Designing a Minibinder for Arsenate Reductase

The target is arsenate reductase from Lactococcus.

Target sequence: MIKLYYRKHSKASKDAIEWFKQQNLDINIQNINSISEGDIFQSLYLSDIDVPYILRRGLAFFFLYAEEKKAKELRFSESLAYLEKKPYLLRDPIIISSDSSLIGYNEAKLKKLLKV

Starting binder, 68 residues: SSNETAEMLRAAGEEFKDKIRRGKVTKDEILDNIDLLKALYEDNPDNPELQQAAAEIRGEVIALLLQQ

Predicted complex (target, then binder):
């Protein structure tokens, strides 16, 4: 079962949901504010990225500087708990399958995730 | 630190409001940041300087959105 964590008002999240709808795939769609520590770990592990790469960028970065600095300074296990408590720090969408994960919307990478 | 938080957040708030006035952000981006500022307020009870800045900026951003 593929999970998709979306953020309200996000074009990337809306585009990803629409892309999966066009694939006629039944996926689990959840608000990113409900993401578990375990799924944060899985997203990092399966995408082979470090914590800084899952944090929001752009305009949101201006508001989140201190919070993101703290997330980067924590030990890994502490960072997972911190991000579970503060999911507004996370990039969206977060997409998790049994063997891969994608952070953000990218059609080419989504095709690879589904092997299409 | 507290001076790192309130001053930086207020400077970021001024820049974001300027982007709204200049039409550099979409309505969805404005709404997303209104939600973000609420989350910053709610999730930082031990940092009243951050809370005050977040609440003030959020109110100002809402006012700008309503003018559009």
């Amino acid at each position: 079962m593929i999970k998709l964590y979306y953020r309200k008002h996000s074009k990337a999240s809306k585009d990803a949901i629409e892309w999966f709808k066009q694939q006629n795939l039944d996926i689990n769609i959840q608000n990113i504010n409900s993401i578990s520590e375990g799924d944060i770990f899985q997203s990092l592990y399966l995408s082979d990225i470090d914590v800084p790469y899952i944090l929001r960028r752009g305009l949101a970065f201006f508001f989140l500087y201190a919070e993101e600095k703290k997330a980067k300074e924590l030990r890994f296990s502490e960072s997972l708990a911190y991000l579970e408590k503060k999911p507004y720090l996370l990039r969206d969408p977060i997409i998790i399958s049994s063997d891969s994960s994608l952070i953000g919307y990218n059609e080419a990478k989504l095709k690879k995730l589904l092997k299409v | 630190s507290s001076n790192e938080t309130a001053e930086m957040l207020r400077a970021a708030g001024e820049e974001f409001k300027d982007k709204i006035r200049r039409g550099k952000v979409t309505k969805d981006e404005i709404l997303d940041n209104i939600d973000l500022l609420k989350a910053l307020y709610e999730d930082n009870p031990d940092n009243p300087e951050l809370q005050q800045a977040a609440a003030e900026i959020r109110g100002e951003v809402i006012a700008l959105l309503l003018q559009q």

The target's site centers on a largely hydrophobic helical stretch from L59 to E67, flanked by H9, K14, R56, K86 and Y88. All structures and effects described here are computed predictions, not measurements. Each variant is compared with the parent, the best design so far, and replacements always name binder residues.

1. How would binding to the target shift if the binder took on D28S? Result: It would likely weaken. D28, in binder helix 2, rests against target H9 and forms a salt bridge with K14. The short, neutral serine holds neither contact, and binder L37 also loses target F63.

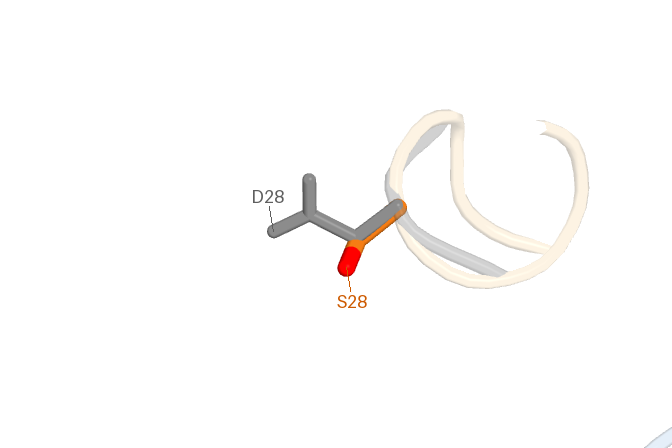
D28S, with the old side chain (gray) overlaid on the new (orange) and no target residue (blue in close-ups) near enough to draw. Throughout, dashed lines are the polar contacts of just the one model drawn; the description keeps to bonds found in a majority of the models.

2. Is the D28N variant likely to gain or lose affinity? Result: Likely to lose a great deal. No reliable pose emerges. Asparagine nearly matches aspartate in shape, which suggests that the negative charge facing target K14 matters.

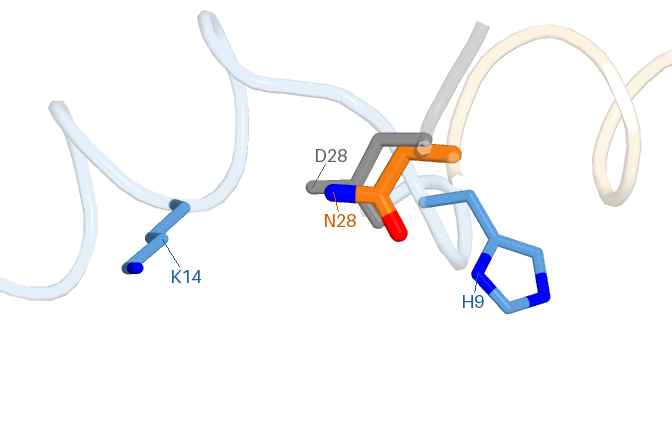
D28N with target H9 and K14.

3. Would F16Y be a step backward for this binder? Result: Yes, predicted binding worsens. In helix 1, tyrosine touches target L59 and F63 just as phenylalanine does, though binder L37 loses F63. The added hydroxyl may suit this greasy patch poorly.

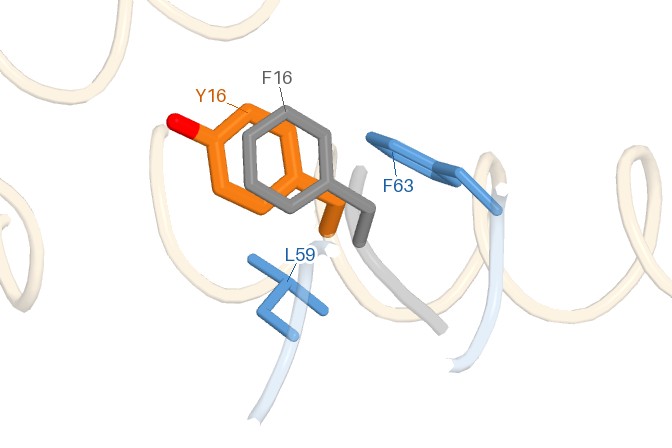
F16Y with target L59 and F63.

4. Does L36M weaken or strengthen the binder's grip? Result: Weakens it, in the prediction. L36, in helix 2, nestles among target A60, F63, L64 and Y88. Methionine keeps only Y88 and picks up F61, while binder F16 loses target L59. Branched leucine probably fits this hollow better.

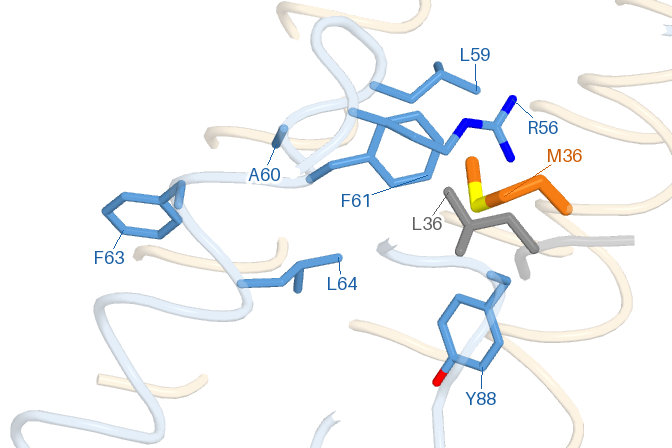
L36M with target A60, F61, F63, L64 and Y88.

5. What does D28L do to affinity for the target? Result: Reduces the predicted affinity. Leucine still leans on target H9 but cannot form the K14 salt bridge. Binder D35 gains a hydrogen bond to H9, while binder F16, N33 and L37 all lose target F63.

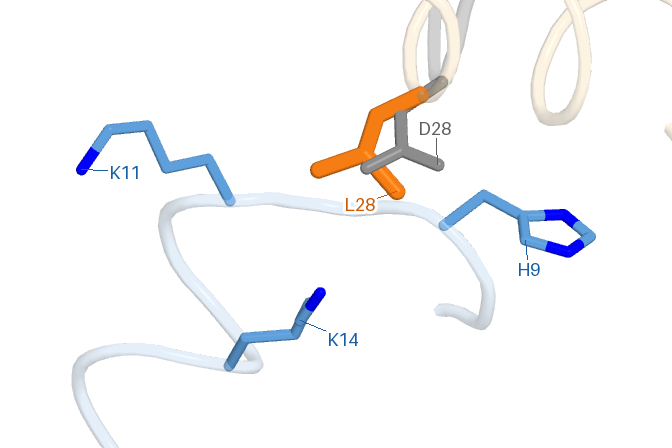
D28L with target H9, K11 and K14.

6. How would binding shift with D28R? Result: It would likely weaken sharply. The complex cannot be modelled with confidence. Arginine brings a bulky positive group to where aspartate pairs with target K14, so repulsion is a plausible cause.

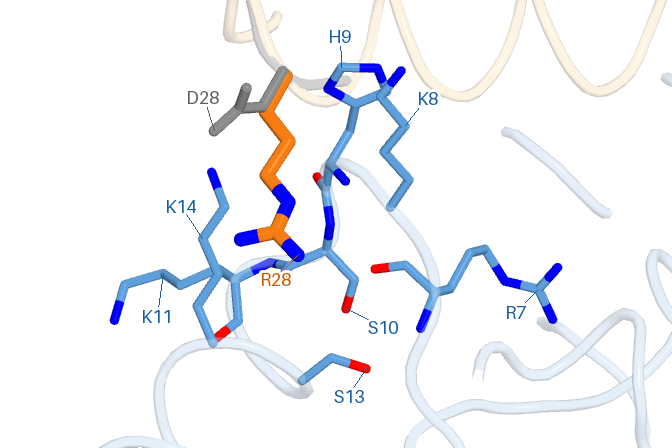
D28R, overlaid on the parent's pose, near target K8, H9, K11 and K14.

7. Is the D43F variant likely to gain or lose affinity? Result: Likely neither; affinity probably holds. D43, late in helix 2, makes a backbone hydrogen bond to target K86 and touches Y88. Phenylalanine loses that bond but lies against target N33, P87 and Y88. The pose shifts, with binder A12 and N33 reaching target F61 and binder F16 leaving L59. Gains and losses may cancel, and the parent stays.

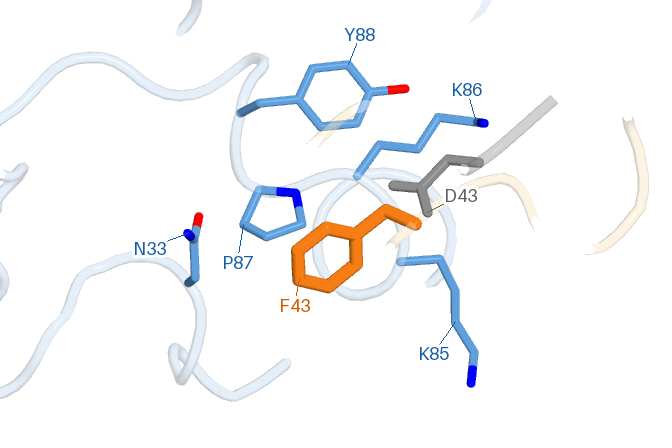
D43F with target N33, K86, P87 and Y88.

8. Would A39P be a step backward? Result: Yes, predicted binding is far worse. A39 sits against target Y88, and with proline there is no trustworthy pose. Proline lacks the backbone amide hydrogen that a helix needs, so it probably distorts helix 2.

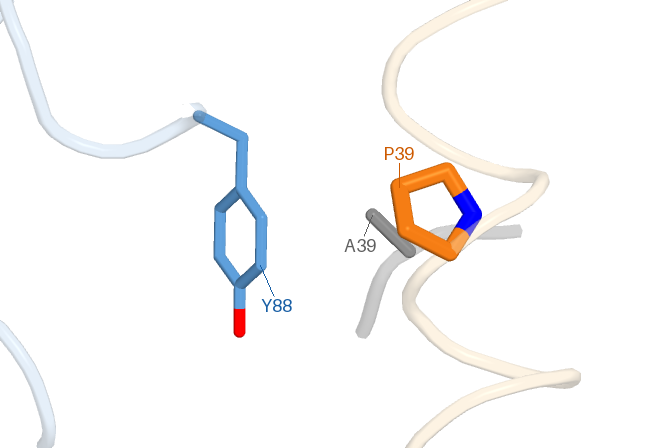
A39P with target Y88.

9. Does N33M weaken or strengthen the grip? Result: Strengthens it, in the prediction. Binder N33, in helix 2, touches only target F63, whereas methionine reaches both F63 and L59. A flexible nonpolar chain likely suits these hydrophobic neighbors better than a polar amide. N33M is carried forward.

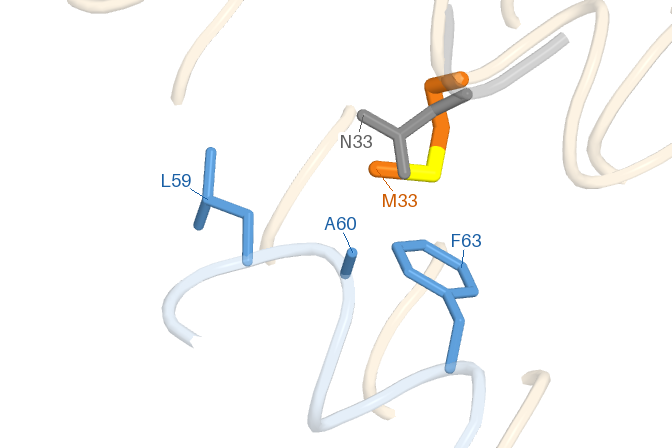
N33M with target L59, A60 and F63.

10. What does A12M+D35H do to affinity? Result: Greatly reduces the predicted affinity. In the parent, A12 of helix 1 fits against target F62 and F63, and D35 of helix 2 grazes target K8 and H9. The variant has no dependable pose. Methionine may crowd the rings, or losing the acid may hurt, but the two effects cannot be separated.

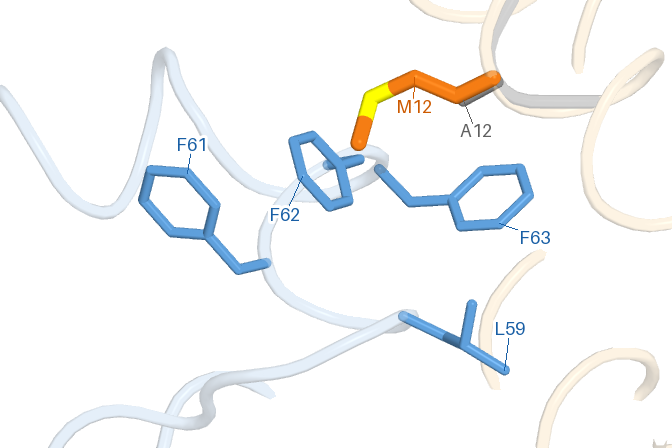
A12M, overlaid on the parent's pose, with target L59, F61, F62 and F63.

11. How would binding shift with D28Y? Result: It would likely weaken. Tyrosine keeps the contact with target H9 and hydrogen-bonds to K14, and binder D35 gains a hydrogen bond to H9. These apparently do not make up for the lost salt bridge.

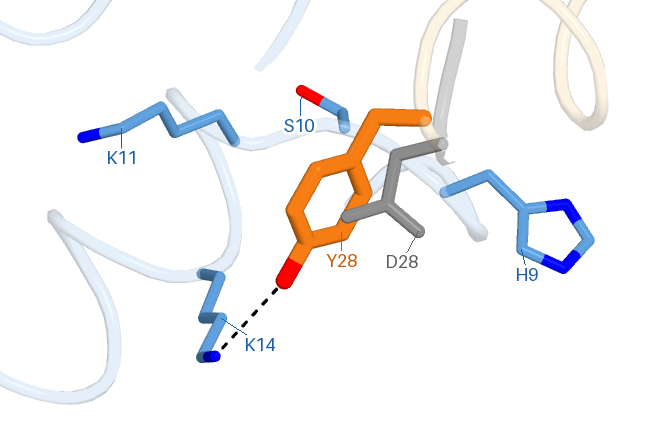
D28Y with target H9 and K14.

12. Is the G13E+K19Q variant likely to gain or lose affinity? Result: Likely neither. Both positions lie in helix 1. Glutamate, like glycine, only brushes target F63, and glutamine loosens lysine's contact with L59. Elsewhere, binder E4 gains a hydrogen bond to target Y65, and binder M8 reaches F62. With no net benefit, the parent stays.

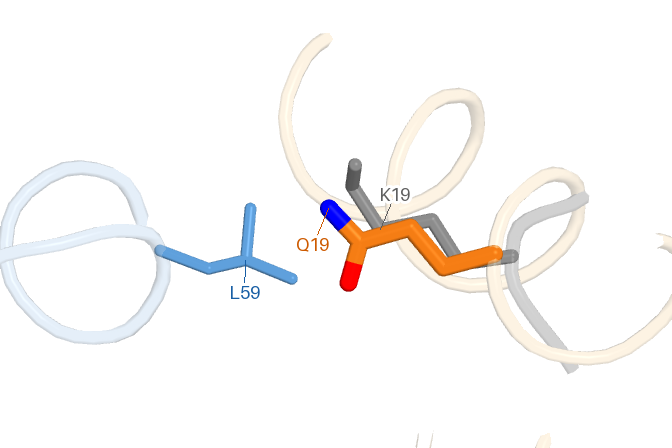
K19Q with target L59.

13. Would L36A be a step backward? Result: Yes, predicted binding worsens. Leucine lies against target A60 and L64 in this parent, while alanine merely grazes R56. Together with L36M, this suggests that the hollow needs both leucine's bulk and its shape.

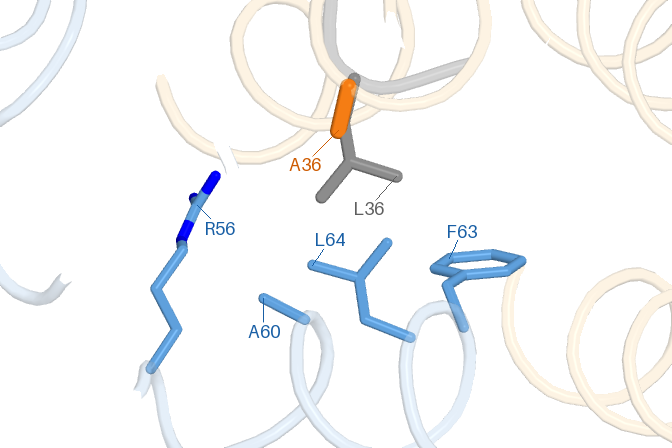
L36A with target R56, A60, F63 and L64.

14. Does M8Y+L9I weaken or strengthen the grip? Result: Strengthens it, in the prediction. In helix 1, M8 touches target Y65, and tyrosine covers both Y65 and F62. Isoleucine has less contact with target F63 than leucine does. Aromatic packing could explain the gain, but neither replacement is tested alone. Both are carried forward.

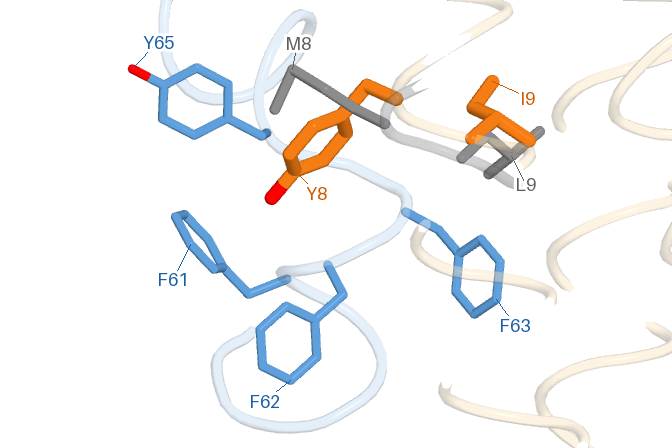
M8Y+L9I with target F61, F62, F63 and Y65.

15. What does D43E do to affinity? Result: Leaves the predicted affinity about the same. The longer acid keeps target Y88 but drops the backbone hydrogen bond to K86. As with D43F, that bond seems dispensable. The parent stays.

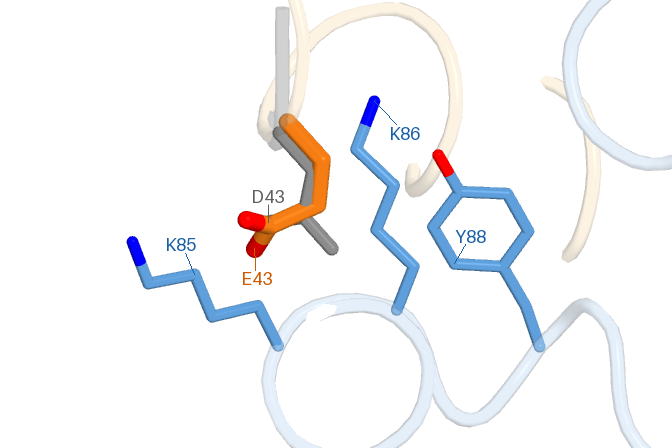
D43E with target K85, K86 and Y88.

16. How would binding shift with N44H? Result: It would probably strengthen. N44, in the loop after helix 2, hydrogen-bonds to target E67. Histidine keeps that bond and also rests against E67, while I57 of binder helix 3 gains target F63. The ring may help by adding surface while remaining a hydrogen-bond donor. N44H is carried forward.

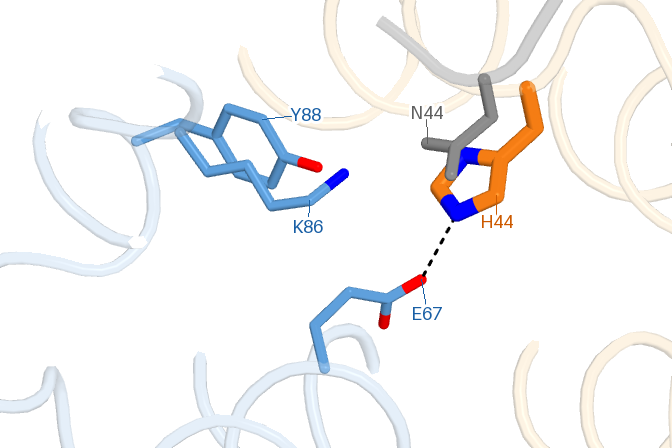
N44H with target E67, K86 and Y88.

17. Is the D28Q variant likely to gain or lose affinity? Result: Likely to lose a great deal. No credible pose is found. Glutamine, like asparagine, offers target K14 no negative charge, though the contacts do not explain why the amides fare worse than serine, leucine or tyrosine.

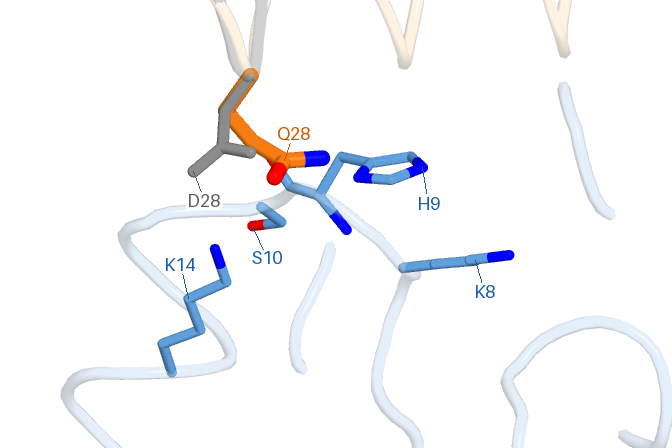
D28Q, overlaid on the parent's pose, with target K8, H9, S10 and K14.

The best design carries M8Y+L9I+N33M+N44H. It has a confidently modelled interface and is predicted to bind far better than the starting binder.

Final sequence: SSNETAEYIRAAGEEFKDKIRRGKVTKDEILDMIDLLKALYEDHPDNPELQQAAAEIRGEVIALLLQQ

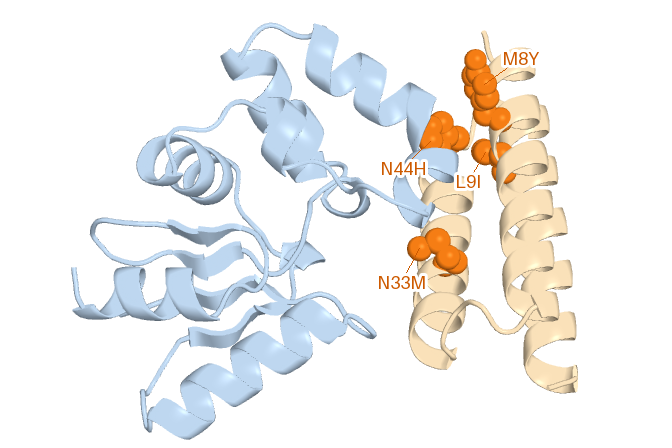
The final complex, with the target pale blue, the binder pale orange and the side chains that differ from the start as orange spheres.

The predictions favor a hydrophobic face built around target F63, which binder A12, F16, M33, L36, L37 and I57 all touch. Within that face they prefer phenylalanine to tyrosine at 16, methionine to asparagine at 33, and leucine to methionine or alanine at 36. Binder L36, A39 and L40 cover target Y88, and Y8 against target Y65 is favored when paired with I9.

At the edges, the predictions favor complementary polar groups: D28 against target K14, the untested D32 against R56, and H44 against E67. Position 43 tolerates aspartate, glutamate or phenylalanine. The changes to avoid are a neutral or positive residue at 28, proline at 39 within helix 2, and the combination A12M+D35H.